# Designing a minibinder against a LytTR-type domain, change by change

The target is the HTH LytTR-type domain-containing protein from Tenacibaculum.

Target sequence: MMKKLRVIVVNEENGLKRTYAPSQGFTSNEVLLDFGVLNSSVKITLNELLEQILSKCGFSLVSNVQKSNTIDKLFIHVNESYIAIQVDDIIKCEASGNYTIFYTKDKKEFIVSKLLKYYENLLKNQGFIRVNRSILVNMKLVKQVYKKEAVILNNNERIIVSARNKAKLMSFINKHT

Starting binder, 71 residues: QLKKEFLEDFASILIHILGRYNENGKPYSPKEVMEVLKDAGIDELEELLGKEGQEEFIELVKKEFEKFLNQ

Predicted complex (target, then binder):
């Protein structure tokens, strides 16, 4: 019976660890390649050779430990307390004067005294796209993008995409097709 | 010294990967192994290792492949 192999590549310079495994099944054997002992030019060339061979042999990157710029929870100040909101539960954020209104999957609304632009920057790496001057949308909870003119949320709400934001929206869509 | 030991481990790993899988889930043939290595850029190692170092690495790969075939 052919044993399945898992390849673990470590780059000690930044603590980056990459794990490659076959697309099917799990392995009982692991092999560690420590690229941290190599200079930069050798590392680049050997890594490229390894990645080409792994790709041809049906290995996929299954884990990649690196610094994350994403957040799981957002703590918002409401009245005299902080309320934790799961970022993945936020459907959209809406500008209302100097306030931002958060709309969540459980149909709750939270009003926060910070501008929408602040949250646009905070959530920019988590699939939130500003579709017009008033609305920041969680693309993970979008059902459909209609003719590059509207976003339809999972709750069937239709939100118009402004002309200036169409390119940003299409760039996001193209990265995920 | 350290470079040679890494290259020996690297060669062994490449052959174990190539000897276990192809696009159809079967081991590569000996001809396919050399073609895959060439397409992946094994020839570019000359710039890193020198001509003698590259030849030594290719010999290591061939030796590991012979071990694989004899199992």
């Amino acid at each position: 019976m052919m044993k399945k192999l898992r390849v673990i590549v470590v780059n000690e310079e930044n603590g980056l660890k990459r794990t490659y495994a076959p697309s099917q099944g799990f392995t009982s054997n692991e092999v560690l390649l420590d690229f941290g002992v190599l200079n930069s030019s050798v590392k680049i060339t050997l890594n490229e050779l390894l990645e080409q061979i792994l790709s041809k042999c049906g290995f996929s990157l299954v884990s990649n430990v690196q610094k994350s710029n994403t957040i799981d929870k957002l703590f918002i100040h409401v009245n005299e307390s902080y309320i934790a909101i799961q970022v993945d539960d936020i459907i959209k954020c809406e500008a209302s004067g100097n306030y931002t209104i958060f709309y969540t999957k459980d149909k709750k609304e939270f009003i926060v005294s910070k501008l929408l632009k602040y949250y646009e920057n905070l959530l920019k790496n988590q699939g939130f796209i500003r579709v017009n001057r008033s609305i920041l949308v969680n693309m993970k909870l979008v059902k459909q993008v209609y003719k590059k003119e509207a976003v339809i949320l999972n709750n069937n709400e239709r939100i118009i995409v402004s002309a200036r934001n169409k390119a940003k929206l299409m760039s996001f869509i193209n990265k995920h097709t | 010294q350290l470079k040679k030991e890494f290259l020996e481990d690297f060669a062994s790993i490449l052959i174990h990967i190539l000897g276990r899988y192809n696009e159809n889930g079967k081991p590569y043939s000996p001809k396919e192994v050399m073609e895959v290595l060439k397409d992946a850029g094994i020839d570019e190692l000359e710039e890193l290792l020198g001509k003698e170092g590259q030849e030594e690495f290719i010999e290591l790969v061939k030796k590991e492949f012979e071990k694989f075939l004899n199992q």

Everything below about structure and binding comes from computation; none of it has been measured.

## The first helix and the loop after it

Round 1. What happens when phenylalanine 6 to leucine, in the binder's first helix, is combined with aspartate 39 to serine in its second? The baseline here is the starting design, which has no reliable predicted placement on the target, so neither old residue has contacts to report.

Result: the pair ranks worse, and the baseline stays. The variant has no dependable placement either, so the contacts cannot explain the drop. Leucine is smaller than phenylalanine and lacks its aromatic ring, which may matter, but serine 39 arrived at the same time.

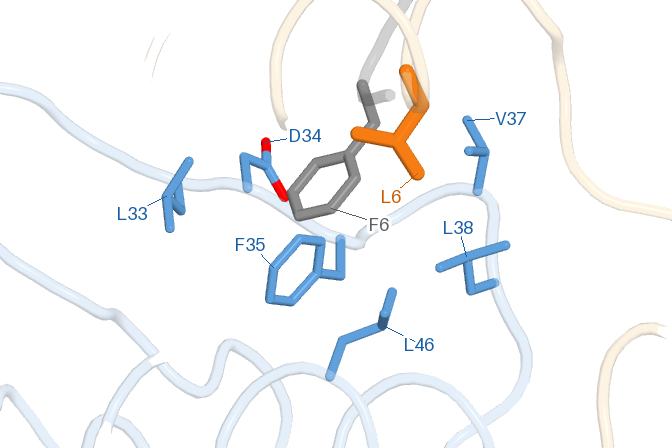
Phenylalanine 6 to leucine, with the old side chain in gray, the new one in orange and target residues including Leu33, Phe35, Val37 and Leu46 in blue. The close-ups each come from a single predicted structure, whose polar contacts are dashed; a bond that most other predictions lack is treated as absent in the text.

Round 2. Would positive charge in the loop after helix one suit this target? Tyrosine 21 to arginine and glutamate 23 to arginine both sit there, while leucine 45 to alanine trims a side chain in helix three. With the baseline still unplaced, the old contacts are unknown.

Result: this trio is predicted to destabilize the complex, and the baseline is kept. Again there is no trustworthy interface to inspect. Alanine offers less greasy surface than leucine, a possible cost, though the two arginines could equally be responsible.

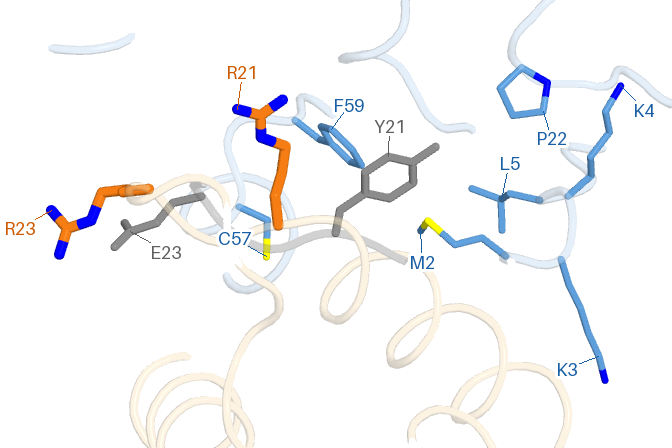
Tyrosine 21 to arginine and glutamate 23 to arginine, near target residues Met2, Lys3, Lys4, Leu5, Cys57 and Phe59.

## Along the first helix

Round 3. Do two swaps near the end of helix one change the picture? Histidine 16 to glutamine replaces a ring with a flexible amide, and leucine 18 to isoleucine moves a branch of the side chain. Neither old residue has a known partner.

Result: the variant ranks far better, and both changes carry forward. The complex now has a placement worth reading. Gln16 lightly meets the target's Leu5, Asn29 and Val31, and Ile18 rests on Cys57. Glutamine's polar amide may suit the neighborhood of Asn29, but the two changes cannot be separated.

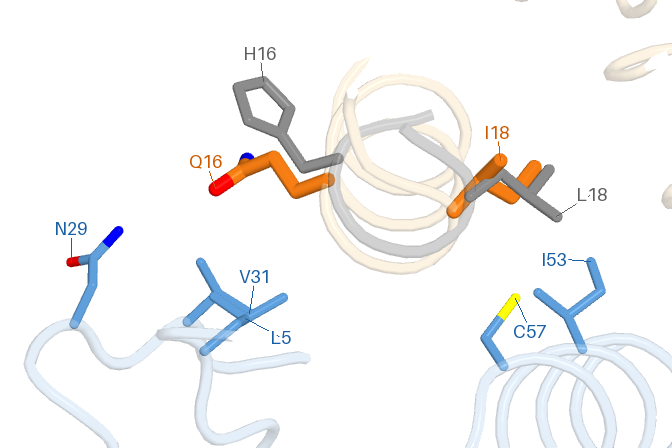
Leucine 18 to isoleucine and histidine 16 to glutamine, beside target residues Leu5, Asn29, Val31, Ile53 and Cys57.

Round 4. Can helix one use more varied chemistry? The changes are lysine 3 to leucine, aspartate 9 to lysine and isoleucine 13 to threonine, plus phenylalanine 65 to histidine in helix four. In the baseline only Ile13 has lasting contact, against the target's Val31 and Leu33.

Result: the four together are expected to make a stronger binder, and all become part of the baseline. Lys9 now lies along Leu33 and its side chain hydrogen-bonds to the backbone of Leu32. Thr13 keeps Val31 and Leu33 and adds Val7, Leu3 grazes Leu38 and Val42, and His65 touches nothing. Elsewhere, Phe6 gains Asp34 and Val37. Lysine's longer side chain may be what lets position 9 reach the strand.

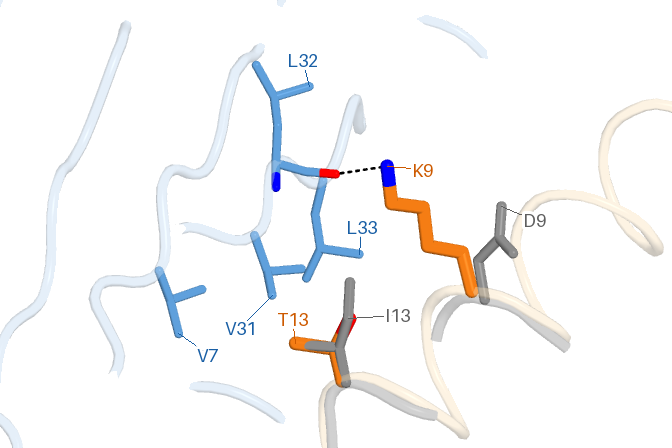
Isoleucine 13 to threonine and aspartate 9 to lysine, with target residues Val7, Val31, Leu32 and Leu33.

Round 5. How tolerant are the lightly touching positions? Leucine 7 to aspartate replaces a side chain that skims the target's Leu46. Isoleucine 18 to leucine alters one that grazes Ile53 and Cys57. Lysine 26 to arginine is in a loop away from the target, and glycine 41 to valine is in another loop, beside Leu49.

Result: the set ranks far worse and is dropped. The predicted placement is lost, leaving no new contacts to compare. A negative charge near greasy Leu46 is a likely problem, but three other changes share the blame.

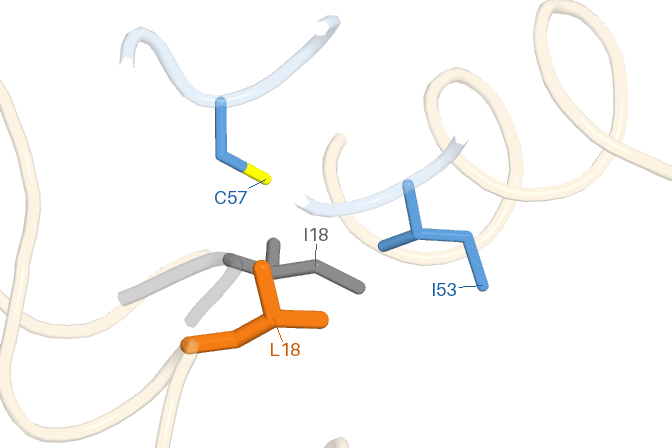
Isoleucine 18 to leucine, facing target residues Ile53 and Cys57.

## Helices two and three against the target's helices

Round 6. What do a polar residue in helix two and a proline in helix three do? Valine 36 to glutamine starts from no lasting contact. Leucine 48 to proline replaces a side chain resting on the target's Ser41, Val42 and Thr45. Phenylalanine 68 to tyrosine, in helix four, is away from the interface.

Result: the combination is computed to be favorable, and all three changes carry forward. Pro48 keeps the same three partners, while Gln36 now brushes Ile53, Lys56 and Cys57. Nearby, Leu14 gains Leu50 and Leu45 gains Thr45 and Leu46, although Phe10 loses Leu49. A polar side chain may sit comfortably beside charged Lys56; what proline contributes, the contacts do not say.

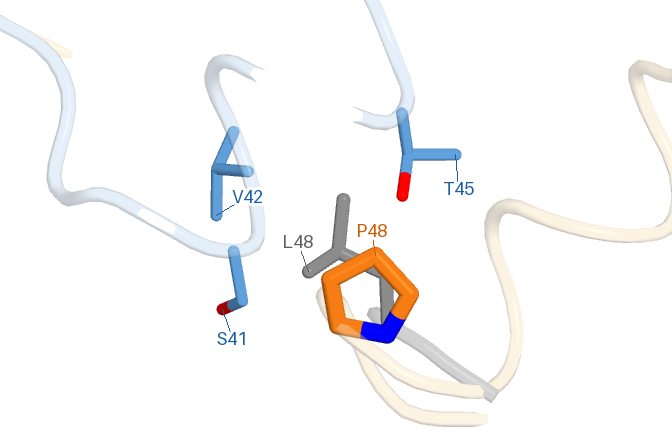
Leucine 48 to proline, with target residues Ser41, Val42 and Thr45.

Round 7. Can charge and bulk replace the greasy residues here? Leucine 14 to tyrosine alters a side chain set against the target's Leu50 and Ile53, and leucine 45 to aspartate one on Thr45 and Leu46. Proline 48 to arginine affects the contacts with Ser41, Val42 and Thr45. Aspartate 39 to proline sits where only Lys56 is grazed.

Result: this variant is predicted to destabilize the complex by a large margin, so the baseline stands. No reliable placement survives. Charge at position 45, next to Leu46, is a plausible cause, but the round does not isolate it.

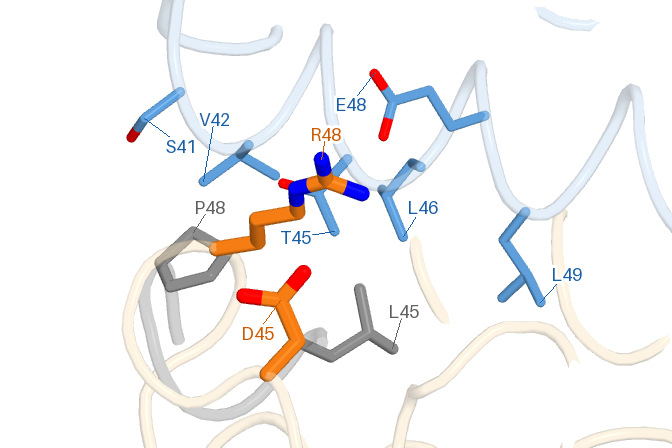
Proline 48 to arginine and leucine 45 to aspartate, laid onto the earlier design's pose near target residues Ser41, Val42, Thr45, Leu46 and Leu49.

Round 8. What if several positions return to their starting residues? Glutamine 16 to histidine, glutamine 36 to valine and proline 48 to leucine do so, joined by aspartate 39 to proline. In the baseline, Gln16 lies on the target's Leu5 and hydrogen-bonds with Asn29. Gln36 grazes Ile53, Lys56 and Cys57, Asp39 grazes Lys56, and Pro48 covers Ser41, Val42 and Thr45.

Result: the variant ranks worse, and none of it is kept. His16 loses the Asn29 bond and only skims Leu5. Val36 leans on Lys56 alone, Leu48 gives up Val42, and Pro39 is unchanged in contact. Leu45 also drops Thr45 and Leu46. The lost hydrogen bond probably counts against histidine, alongside these other losses.

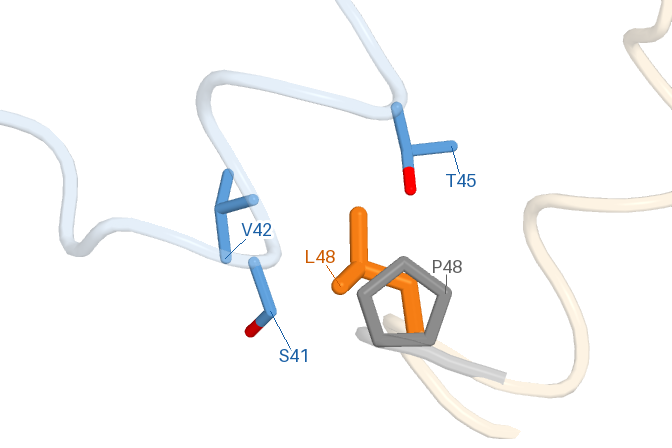
Proline 48 to leucine, with target residues Ser41, Val42 and Thr45.

Round 9. Does more aromatic surface on helix two help? Glutamine 36 to phenylalanine builds on light contact with the target's Ile53, Lys56 and Cys57. Lysine 38 to tyrosine and tyrosine 68 to phenylalanine begin without contacts, and glycine 19 to glutamine, in the loop, starts from a faint touch on Lys3.

Result: it is expected to be a weaker binder, and the baseline remains. Phe36 does press more firmly on all three partners. But Leu14 loses Leu50, Leu37 loses Ile53, and the binder's Glu44 ends up near the target's Glu48, two like charges. The bulkier ring may gain its contacts at its neighbors' expense.

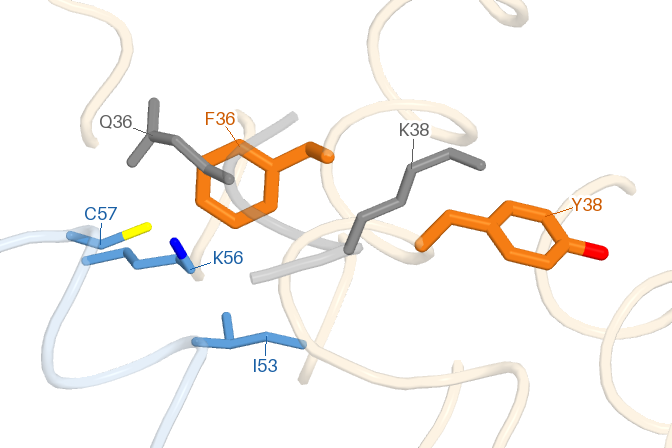
Glutamine 36 to phenylalanine and lysine 38 to tyrosine, near target residues Ile53, Lys56 and Cys57.

Round 10. How much depends on the greasy side chains of helices one and two? Phenylalanine 10 to threonine removes a ring that meets the target's Leu33, Phe35, Leu46 and Leu50. Leucine 37 to valine and alanine 40 to asparagine both alter contacts with Ile53.

Result: the trio ranks far worse and goes no further. The placement is no longer dependable. Threonine is much smaller than phenylalanine and would leave much of that four-residue patch uncovered, which is a likely reason, though not an isolated one.

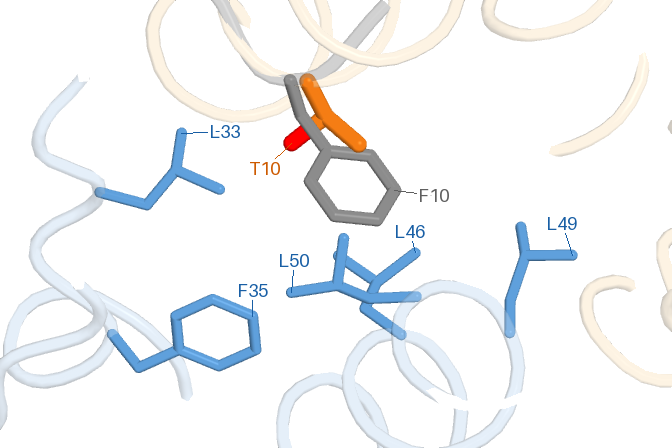
Phenylalanine 10 to threonine, laid onto the earlier design's pose with target residues Leu33, Phe35, Leu46, Leu49 and Leu50.

## Back to helix one and its greasy face

Round 11. Is methionine an acceptable stand-in for leucine? Leucine 7 to methionine affects a light touch on the target's Leu46, and leucine 14 to methionine a firmer hold on Leu50 and Ile53. Aspartate 39 to leucine removes a charge that grazes Lys56.

Result: the change is computed to be strongly unfavorable, and the baseline holds. The interface is no longer predicted with confidence. Methionine is as greasy as leucine, so the contacts do not readily explain so large a drop.

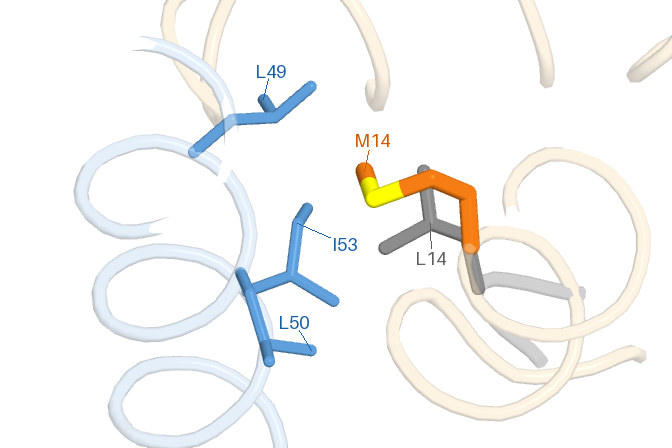
Leucine 14 to methionine, laid onto the earlier design's pose beside target residues Leu49, Leu50 and Ile53.

Round 12. What do the ring at position 6 and the one at position 21 contribute? Phenylalanine 6 to valine changes a residue that touches the target's Leu33, Asp34, Phe35, Val37, Leu38 and Leu46. Tyrosine 21 to arginine changes one resting on Met1.

Result: the pair is expected to be a far weaker binder, and it is set aside. The placement disappears. Valine is too small to cover what phenylalanine covers, a reasonable explanation that also fits the leucine of round 1, but arginine 21 may share the cost.

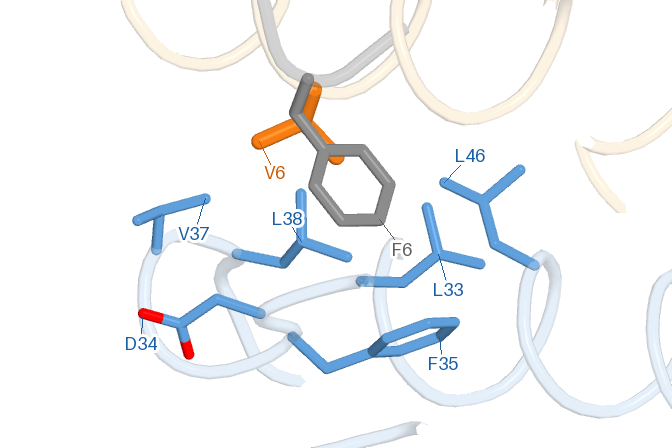
Phenylalanine 6 to valine, laid onto the earlier design's pose with target residues Leu33, Asp34, Phe35, Val37, Leu38 and Leu46.

Round 13. Would greasier side chains hold on better? Threonine 13 to methionine starts from Val7, Val31 and Leu33 of the target, and isoleucine 17 to leucine from Val7, Ile53, Leu54, Cys57 and Phe59. Tyrosine 21 to leucine starts from Met1, and proline 48 to threonine from Ser41, Val42 and Thr45.

Result: it ranks far worse, and nothing carries over, even though this complex keeps a readable interface. Met13 trades Leu33 for Leu50, Leu17 gives up Val7 and Cys57 for Leu5, and Leu21 shifts to Lys56 and Cys57. Thr48 keeps its partners. Leu14 loses Leu50 and Leu37 loses Ile53, perhaps because the larger methionine disturbs the packing.

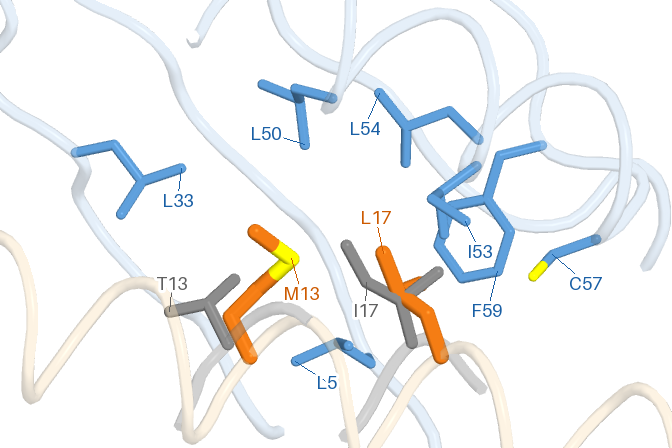
Isoleucine 17 to leucine and threonine 13 to methionine, among target residues Leu5, Leu33, Leu50, Ile53, Cys57 and Phe59.

Round 14. Can the end of helix one take more polar character? Leucine 7 to aspartate alters the touch on the target's Leu46, and glutamine 16 to glutamate the contact with Leu5 and hydrogen bond with Asn29. Isoleucine 18 to serine alters light contact with Lys3, Ile53 and Cys57, and glycine 19 to tyrosine a graze on Lys3.

Result: the set is predicted to destabilize the complex heavily, and the baseline is unchanged. No reliable placement remains. Two new negative charges and a smaller, polar residue 18 fit poorly with mostly greasy surroundings, though which one matters most is unclear.

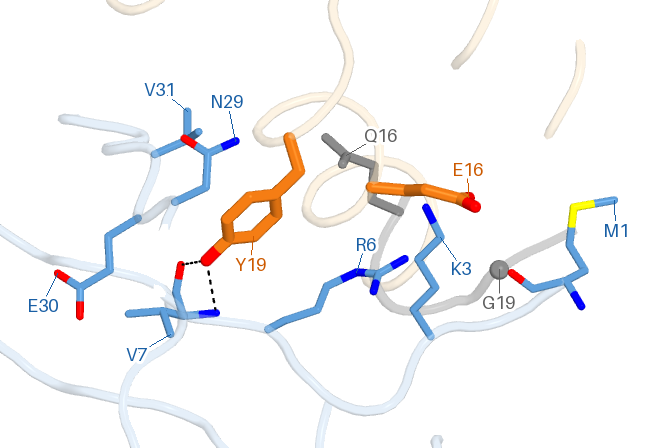
Glutamine 16 to glutamate and glycine 19 to tyrosine, near target residues Met1, Lys3, Val7, Asn29 and Val31.

## Where helices two and three meet

Round 15. Do the remaining greasy contacts accept new shapes? Leucine 37 to glutamine changes a residue on the target's Ile53, isoleucine 42 to leucine one that skims Leu49, and leucine 45 to phenylalanine one on Thr45 and Leu46.

Result: the trio ranks far worse, and the baseline survives. The placement is lost once more. Polar glutamine is a poor match for Ile53, a likely contributor, while the larger ring at 45 may not fit.

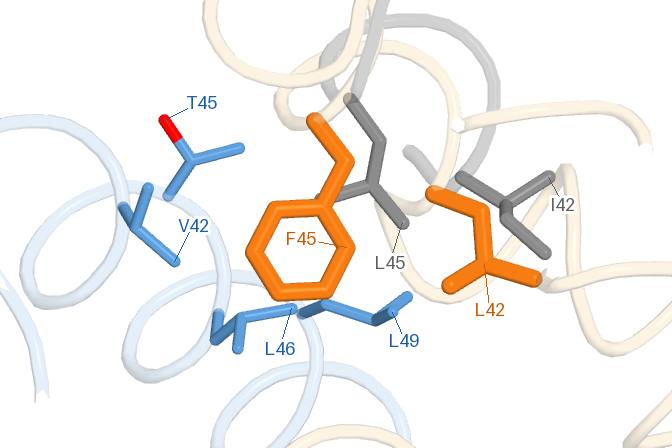
Leucine 45 to phenylalanine and isoleucine 42 to leucine, laid onto the earlier design's pose with target residues Val42, Thr45, Leu46 and Leu49.

## The whole interface

The overall best is the design from round 6, which ranks far better than the start. It carries leucine 3, lysine 9, threonine 13, glutamine 16, isoleucine 18, glutamine 36, proline 48, histidine 65 and tyrosine 68.

Final binder: QLLKEFLEKFASTLIQIIGRYNENGKPYSPKEVMEQLKDAGIDELEEPLGKEGQEEFIELVKKEHEKYLNQ

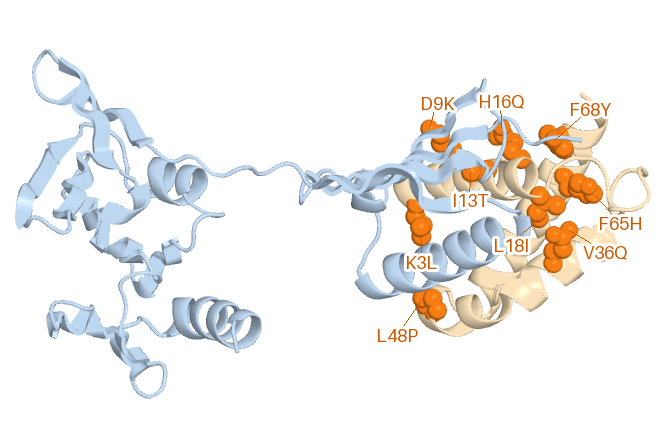
The whole final complex, with the target in pale blue, the binder in pale orange and the side chains that differ from the start as orange spheres.

## What this target wants from a binder

The predictions favor a greasy first helix with a few well-placed polar residues. Phenylalanines 6 and 10 cover the surface around Leu33, Phe35 and Leu46, and the smaller replacements tested there all sit in losing sets. Leucine 14, isoleucine 17 and leucine 37 gather around Ile53, and leucine 45 meets Leu46; keep these greasy and close to their present size, since even mild swaps appear in variants that rank worse.

Among the polar positions, lysine 9 reaches the backbone of Leu32, threonine 13 suits the strands better than methionine appears to, and glutamine 16 pairs with Asn29, where histidine and glutamate both belong to losing sets. Glutamine is also the best-ranked choice at 36, ahead of valine and phenylalanine, and proline at 48, for reasons the contacts leave open.

What to avoid is negative charge at positions 7 and 45, and added bulk that pulls neighboring leucines off Leu50 and Ile53. Every round combined several changes, so these are leanings about positions, not verdicts on single residues.